Scientist: What kind of surface does this antibody Fv cover on its target, the DUF3658 domain-containing protein from Xanthomonadaceae?

Colleague: Mostly loops, with some helix and a little strand, where many charged side chains surround a few nonpolar ones. The structures and all effects on binding come from a prediction model, so they are presumably sensible estimates, but none is a measurement.

Scientist: Here is the target: MSDSQYEPADAAPDEAALKRIAALRPEQLQAIDAVLMNACDGQWRKVASVVGRAMGCIPDRVPGIPDGFYAARVSGLVARGLLESQGDLSRMRYSEVRLTMKPAGSV

And here is the starting Fv: VH: QVQLQESGPGLVKPSQTLSLTCSFSGFSLSSSSQAVGWIRQPSGKGLEWLAHILSKDDNEYNPSLKSRLTISKDTSKNQVSLKITSVTAADTAVYFCAHSKSYGSYLDYWGQGTLVTVSS VL: DIQMTQSTSSLSASVGDRVTITCRASQSVSDDLNWYQQKPGKAVKLLIYYADSLQSGVPSRFSGSGSGTDYTLTISSLQQEDFATYFCQQDYSNVPTFGQGTKLEIK

In silico complex, binder last:
């Protein structure tokens, strides 16, 4: 039987990629996050699909910044409460996100 | 300019190991999101996904066949290989390799396919 | 595994017709649904990805629609070169699966 619970975490950036990431300005990070949010809606969507769609839509995307960086931005959006998640966010093929819905507990 | 081409033995005897090679150009498996997958089609039947390999030797296999499959790559030659052990007549099919730019999801470019017949 | 069903195995049509091919998943695939065209002796060709996104170089007469479990490929005005077999495929799960195919034949 397949056993996918121990799949490796998504790859970390190498030194060259870290240098390029460190050079990103705050407005570039905001634009990246906006494109990631635009790839999401109220349906559960695989994080790898959200990242793949976003990377194809970023105008002036800096080459050499790997998909793991964009998956980490998705994790940051979840931590900020803008997205809900299920599964293991360290593995983008085994996790899903959707736009956060208001809690129903008071209304 | 993504191009892929399969090569294989044409004829394999039952119980032997089938070895296939996918030679490709127009992309590299050193990029983190791209993948090469293997798909087969028995004559007059549907398509069956077998395996894919990503740039970091991150392999996935069809669970129903996993015990008989090995996928590997040679990045210096731009090649991916698939081995299928202990073949039977059920392994007779056209074998395709295909490219995915998004984690082994949709397969945007395919090779022409290579027929493999398992017969004694 | 997620089963993909194309209920029509063969469909006859004439040049100029509007053609609709359907595909049903055994559970929601959240728009991770692709359409492929296969002609004998030729490489399989991606037409539609993410349910409704047109692959580069594919004529605009092809379109995809649907959500959840039910998806449709439409050819708005059938051309001679469109006679082929069409497959749907989900990649929501980590085991991609294909429909059985719909062969489109000249009436």
């Amino acid at each position: 039987m397949s056993d996918s619970q121990y799949e490796p975490a998504d790859a970390a950036p190498d030194e060259a990629a870290l240098k390029r990431i460190a050079a990103l300005r705050p407005e570039q990070l905001q634009a990246i996050d906006a494109v990631l949010m635009n790839a999401c809606d109220g349906q559960w969507r695989k994080v790898a699909s959200v990242v793949g769609r976003a990377m194809g839509c970023i105008p002036d995307r800096v080459p050499g910044i790997p998909d793991g960086f964009y998956a980490a931005r998705v994790s940051g959006l979840v931590a900020r409460g803008l997205l809900e998640s299920q599964g293991d966010l360290s593995r983008m093929r085994y996790s899903e996100v959707r736009l956060t819905m208001k809690p129903a507990g008071s209304v | 300019q993504v191009q892929l081409q399969e090569s294989g033995p044409g004829l394999v005897k039952p119980s032997q190991t089938l070895s296939l090679t996918c030679s490709f150009s127009g992309f590299s498996l050193s990029s983190s999101s791209q993948a090469v997958g293997w798909i087969r089609q028995p004559s007059g039947k549907g398509l069956e996904w077998l395996a894919h390999i990503l740039s970091k030797d991150d392999n996935e296999y069809n669970p129903s066949l996993k015990s008989r499959l090995t996928i590997s790559k040679d990045t210096s030659k731009n090649q991916v290989s698939l081995k299928i052990t202990s073949v039977t007549a059920a392994d007779t099919a056209v074998y395709f390799c295909a490219h995915s730019k998004s984690y082994g999801s949709y397969l945007d470019y395919w090779g022409q396919g290579t027929l493999v017949t398992v017969s004694s | 595994d997620i089963q993909m069903t194309q209920s029509t195995s063969s469909l006859s049509a004439s040049v100029g017709d509007r053609v609709t091919i359907t595909c049903r998943a055994s559970q929601s695939v959240s728009d991770d649904l692709n359409w492929y065209q296969q002609k004998p002796g030729k490489a399989v060709k991606l037409l539609i990805y993410y349910a409704d996104s047109l692959q580069s170089g594919v004529p605009s007469r092809f379109s995809g629609s649907g959500s959840g479990t039910d998806y449709t490929l439409t050819i708005s005005s059938l051309q001679q070169e469109d006679f082929a077999t069409y497959f749907c495929q989900q990649d929501y799960s980590n085991v991609p699966t294909f429909g059985q195919g719909t062969k489109l034949e000249i009436k």

Numbering runs sequentially along each chain, without an antibody scheme. With this design as the reference, what does heavy-chain Ser33 to Tyr do?

Colleague: The modelled interaction gets weaker. A small hydroxyl side chain in CDR-H1 becomes a bulky aromatic one. Neither the reference nor the mutant has a reliable placement on the target, so contacts cannot explain the result.

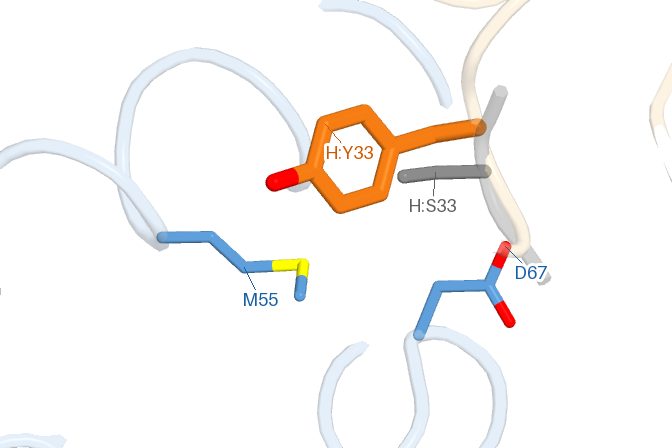
Heavy-chain Ser33 to Tyr, with the old side chain in gray, the new one in orange, and target Met55 and Asp67 in blue. Only one of the repeated predictions is pictured each time, with dashes for its possible hydrogen bonds; the text goes by what most predictions agree on, which may be fewer bonds.

Scientist: What about light-chain Asp31 to Tyr?

Colleague: This mutant underperforms the reference in silico. CDR-L1 trades a negative charge for a ring. The charge may be useful, but the docking is too uncertain to identify a partner.

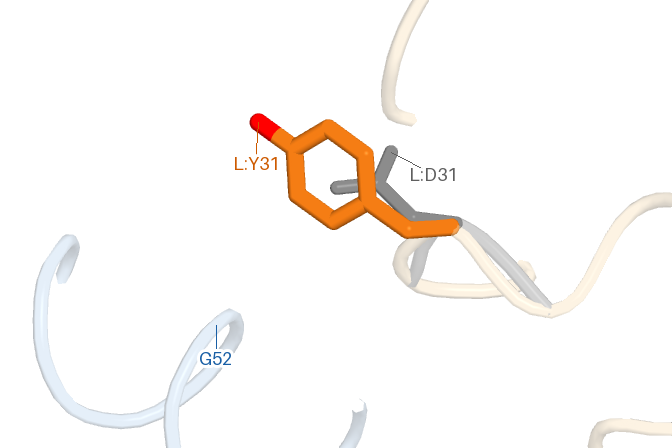
Light-chain Asp31 to Tyr with target Gly52, the old binder laid onto the new pose.

Scientist: And light-chain Tyr92 to Leu?

Colleague: It weakens the modelled interaction. Leucine keeps some hydrophobic bulk in CDR-L3 but lacks the flat ring and the hydroxyl. Without a dependable pose, I cannot say which matters.

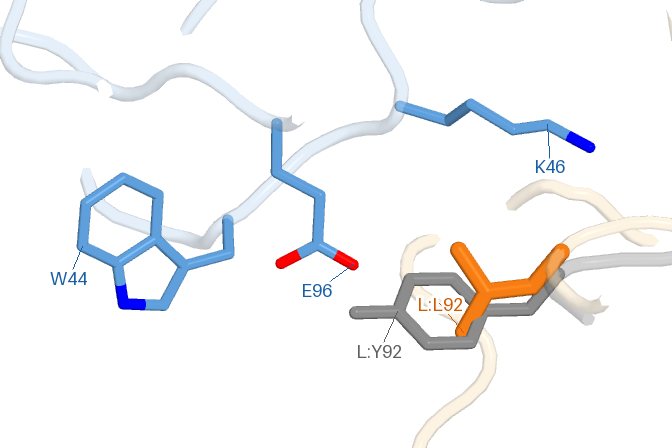
Light-chain Tyr92 to Leu, shown with target Trp44, Lys46 and Glu96.

Scientist: How does light-chain Asn94 to Asp fare?

Colleague: It underperforms in silico. This CDR-L3 mutation nearly preserves shape while replacing a hydrogen-bond donor with a negative charge. That hints at a chemical preference, though neither residue has trustworthy contacts.

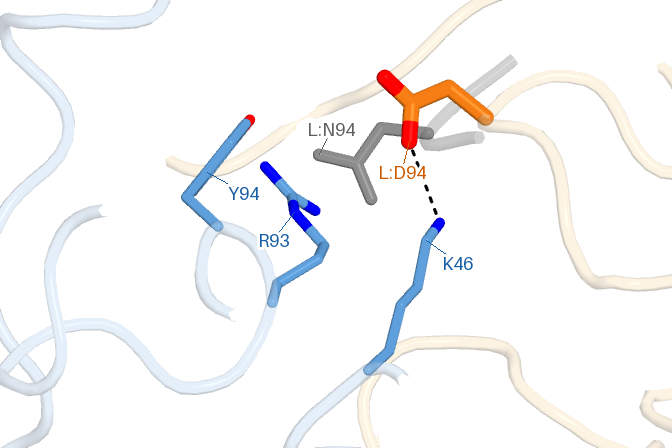
Light-chain Asn94 to Asp, with target Lys46, Arg93 and Tyr94.

Scientist: What happens with heavy-chain Asp58 to Asn?

Colleague: The modelled interaction is weaker than the reference's. This is the reverse exchange, now in CDR-H2. The pose remains unsettled, but simply neutralizing this position appears to bring no benefit.

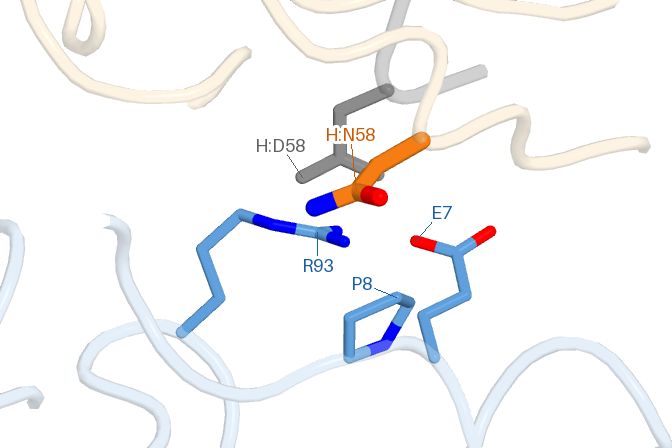
Heavy-chain Asp58 to Asn, with target Glu7, Pro8 and Arg93.

Scientist: And light-chain Asn94 to Ile?

Colleague: In silico, the mutant underperforms. Isoleucine puts a branched hydrocarbon in place of the polar amide in CDR-L3. It cannot form side-chain hydrogen bonds, although the uncertain structures do not show whether any are lost.

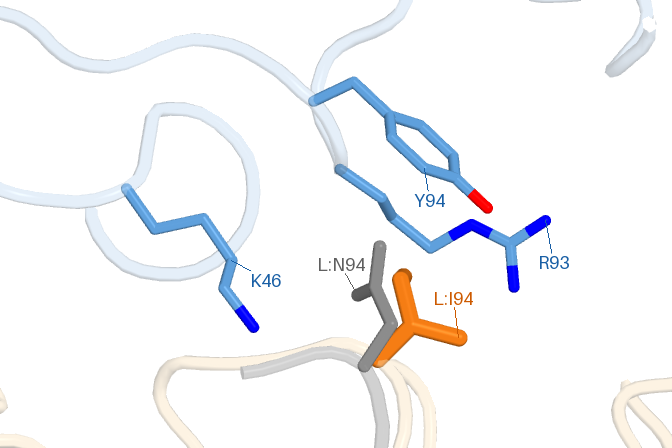
Light-chain Asn94 to Ile, shown with target Lys46, Arg93 and Tyr94.

Scientist: What about light-chain Asn94 to Phe?

Colleague: The modelled interaction weakens here too, with no reliable pose. Since acidic, branched and aromatic replacements all fall behind, I infer that a small, neutral, polar side chain suits this position.

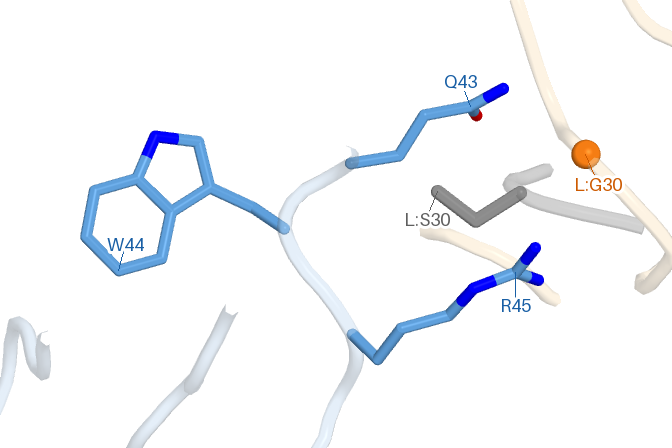
Light-chain Asn94 to Phe, alongside target Lys46, Arg93 and Tyr94.

Scientist: What does light-chain Ser30 to Gly do?

Colleague: It underperforms the reference in silico. Glycine removes a hydroxyl from CDR-L1 and gives the backbone more freedom. Either could be costly, and there are no firm contacts to distinguish them.

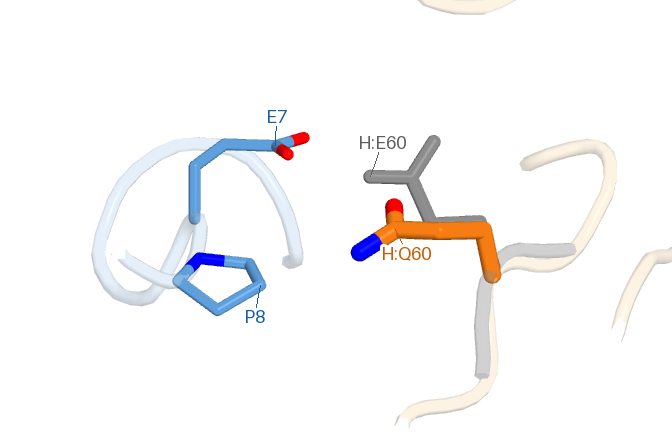
Light-chain Ser30 to Gly, with target Gln43, Trp44 and Arg45.

Scientist: How about heavy-chain Glu60 to Gln?

Colleague: That gives a weaker modelled interaction. Glutamine keeps the reach of this CDR-H2 side chain but drops its charge. The carboxylate may therefore matter, though the binder's placement is doubtful in both versions.

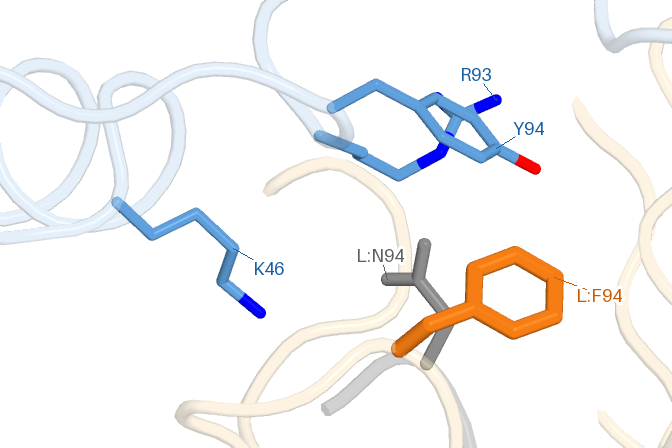
Heavy-chain Glu60 to Gln with target Glu7 and Pro8, the old binder superimposed on the new pose.

Scientist: And light-chain Asp32 to Leu?

Colleague: The reference outperforms it in silico. An acid in CDR-L1 becomes a hydrophobic residue of broadly similar shape. That could be a poor trade against so polar a surface, but no credible pose confirms it.

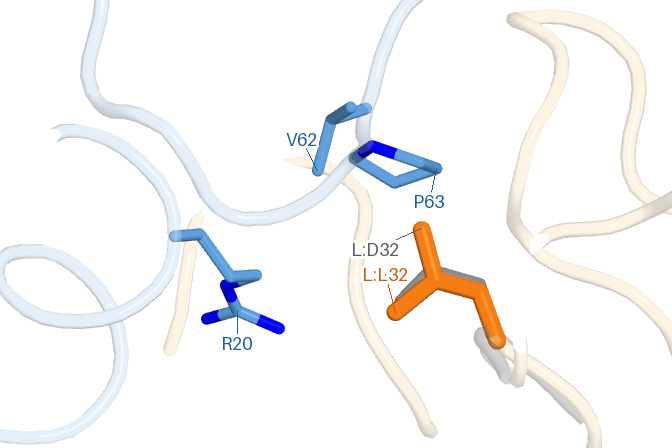
Light-chain Asp32 to Leu with target Arg20, Val62 and Pro63, the old binder laid onto the new pose.

Scientist: What comes of light-chain Tyr50 to His?

Colleague: The modelled interaction becomes weaker. CDR-L2 retains a ring, but a smaller and more polar one. What either ring touches is unresolved.

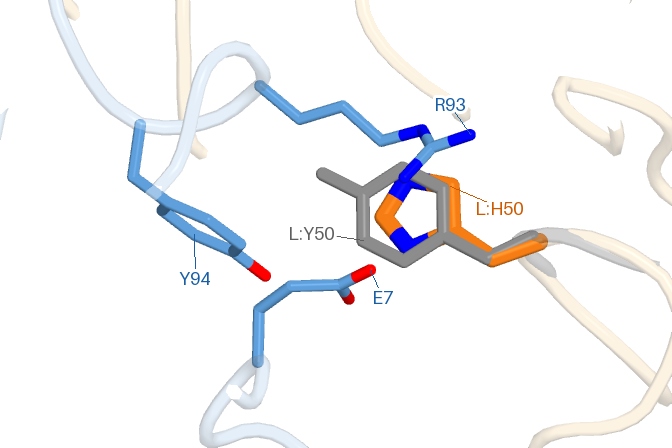
Light-chain Tyr50 to His with target Glu7, Arg93 and Tyr94, the old binder overlaid on the new pose.

Scientist: And light-chain Tyr50 to Asp?

Colleague: It also underperforms in silico, and the docking stays uncertain. Here the ring gives way to a short acid. Taken with the histidine mutant, this suggests that tyrosine's broad aromatic face is useful.

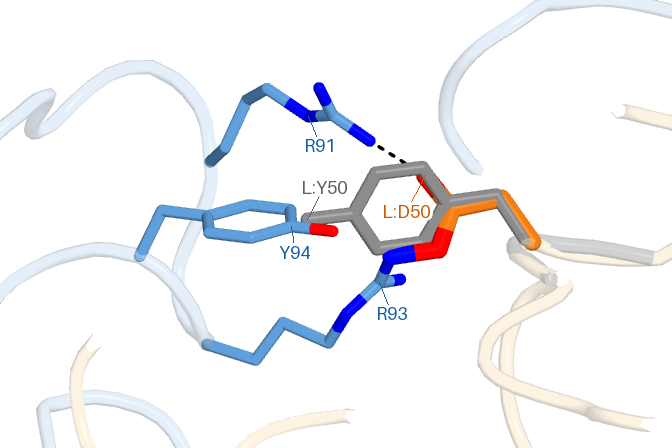
Light-chain Tyr50 to Asp with target Arg91, Arg93 and Tyr94, the old binder laid onto the new pose.

Scientist: What about heavy-chain Asp58 to Pro?

Colleague: The modelled interaction gets stronger, and this mutant becomes the reference. The aspartate version has no dependable placement, whereas this one does, with the proline just grazing target Arg93. So slight a contact hardly explains the gain. Nor does charge removal alone, given the asparagine result. Proline restricts the backbone, so it may hold CDR-H2 in a shape that fits the target.

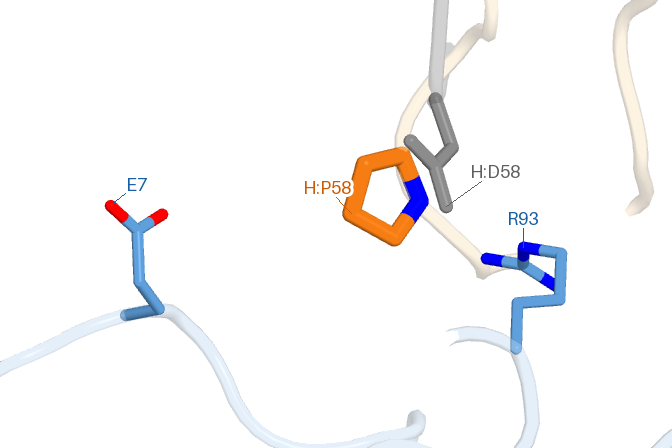
Heavy-chain Asp58 to Pro, with target Glu7 and Arg93.

Scientist: With that proline in place, what does heavy-chain Glu60 to Ala do?

Colleague: It makes the modelled interaction far weaker, so the glutamate stays. In the reference, heavy-chain Glu60 forms a salt bridge with target Arg93 and a hydrogen bond to target Tyr94. Alanine's methyl group can make neither, and the mutant no longer docks convincingly. Together with the earlier glutamine result, this points to a preference for negative charge here.

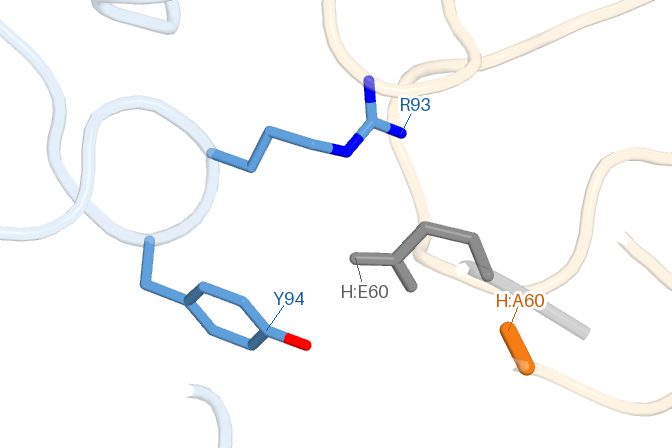
Heavy-chain Glu60 to Ala, shown with target Arg93 and Tyr94.

Scientist: How does heavy-chain Leu54 to Phe fare?

Colleague: It outperforms the reference in silico and is carried forward with the proline. Leucine at this CDR-H2 position only brushes target Arg93, while phenylalanine rests against it. An aromatic face suits arginine's flat, positively charged end, so closer packing, perhaps with cation-pi attraction, is a plausible reason.

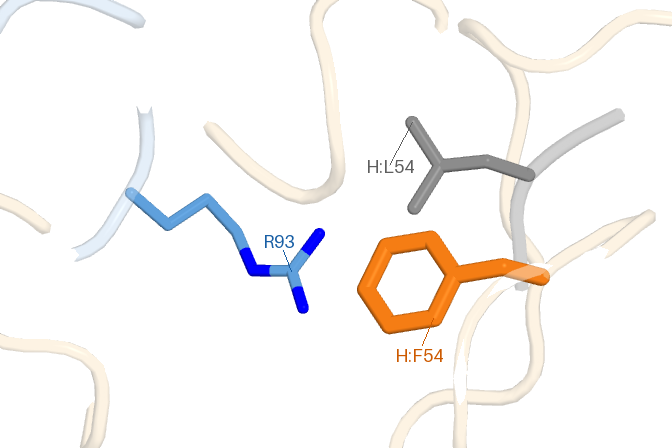
Heavy-chain Leu54 to Phe, with target Arg93.

Scientist: And heavy-chain Tyr103 to Val, on top of those two?

Colleague: The modelled interaction strengthens, making this the new reference. The CDR-H3 tyrosine lies against target Asp67, Met92 and Arg93. Valine keeps the contact with target Asp67 and otherwise sits on target Val51 and Gly52, a helical patch where glycine's lack of a side chain allows a close approach.

The pose also shifts. Heavy-chain Asp57 gains packing against target Asp10 and Arg93, plus a hydrogen bond to the backbone of target Ala11. Light-chain Tyr50 leaves target Gly52, and light-chain Tyr92 loses its backbone hydrogen bond to target Lys46 and its hydrogen bond to target Glu96. The benefit may thus come from reseating the Fv as well as from valine's own fit.

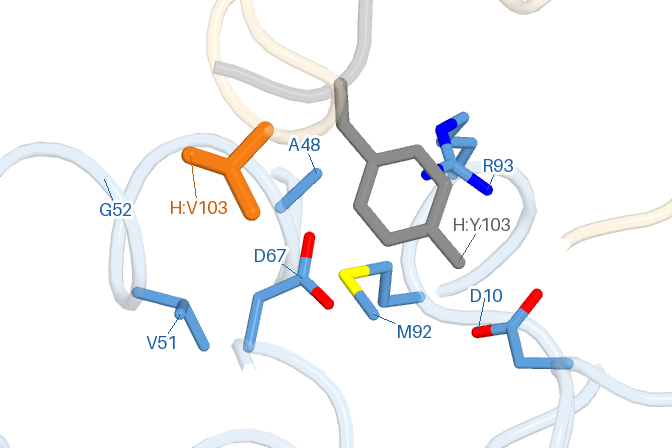
Heavy-chain Tyr103 to Val, with target Asp10, Ala48, Val51, Gly52, Asp67, Met92 and Arg93.

Scientist: Which design ranks highest overall?

Colleague: The one combining heavy-chain Asp58 to Pro, Leu54 to Phe and Tyr103 to Val, with the light chain unchanged. It outperforms the start by a wide margin in silico, although confidence in its predicted interface is only moderate.

Its sequence is: VH: QVQLQESGPGLVKPSQTLSLTCSFSGFSLSSSSQAVGWIRQPSGKGLEWLAHIFSKDPNEYNPSLKSRLTISKDTSKNQVSLKITSVTAADTAVYFCAHSKSVGSYLDYWGQGTLVTVSS VL: DIQMTQSTSSLSASVGDRVTITCRASQSVSDDLNWYQQKPGKAVKLLIYYADSLQSGVPSRFSGSGSGTDYTLTISSLQQEDFATYFCQQDYSNVPTFGQGTKLEIK

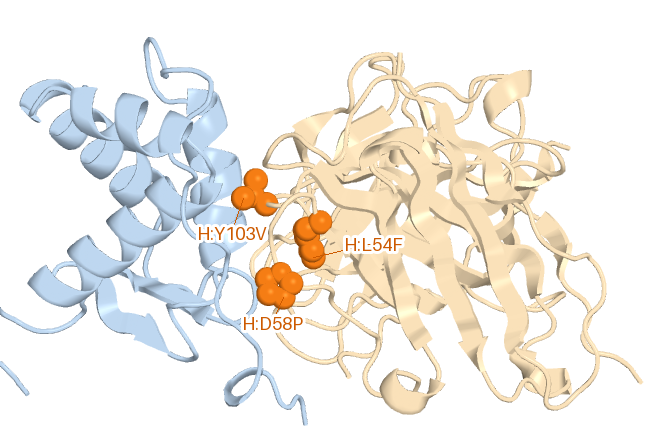
The whole final complex, with the target in pale blue, the binder in pale orange and the side chains that differ from the start as orange spheres.

Scientist: So what does this target want from a binder?

Colleague: The predictions favor a CDR-H2 built around target Arg93, with an aromatic ring from heavy-chain Phe54 and a salt bridge from heavy-chain Asp57. That aspartate also lies near target Asp10 and Asp67, a possible source of repulsion. Heavy-chain Pro58 now rests on target Pro8 and Ala9. Glutamate is favored at heavy-chain position 60, though in the final pose it packs against target Tyr94 without its earlier salt bridge. Heavy-chain Lys56 and framework Lys66 pair with target Asp14 and Glu7, respectively. In CDR-H3, compact, nonpolar heavy-chain Val103 covers the helical patch, while heavy-chain Ser102 hydrogen-bonds to target Asp67 and Arg93. The roles of heavy-chain Lys56, Asp57, Lys66 and Ser102 rest on modelled contacts alone.

Scientist: And what should the light chain offer, and what should a designer avoid?

Colleague: The predictions favor acids facing the target's arginines: light-chain Asp31 pairs with target Arg45, and light-chain Asp32 with target Arg53. Aromatic rings meet the same arginines, light-chain Tyr92 against target Arg45 and light-chain Tyr50 against target Arg53. Small polar residues fill in, with light-chain Ser30 hydrogen-bonding to the backbone of target Trp44 and light-chain Asn94 lying against target Tyr94.

The computed rankings argue against removing those light-chain acids or rings, neutralizing heavy-chain Glu60, trimming light-chain Ser30 to glycine, or making light-chain Asn94 acidic or hydrophobic. Overall, they favor meeting each of these target arginines with both a carboxylate and an aromatic face.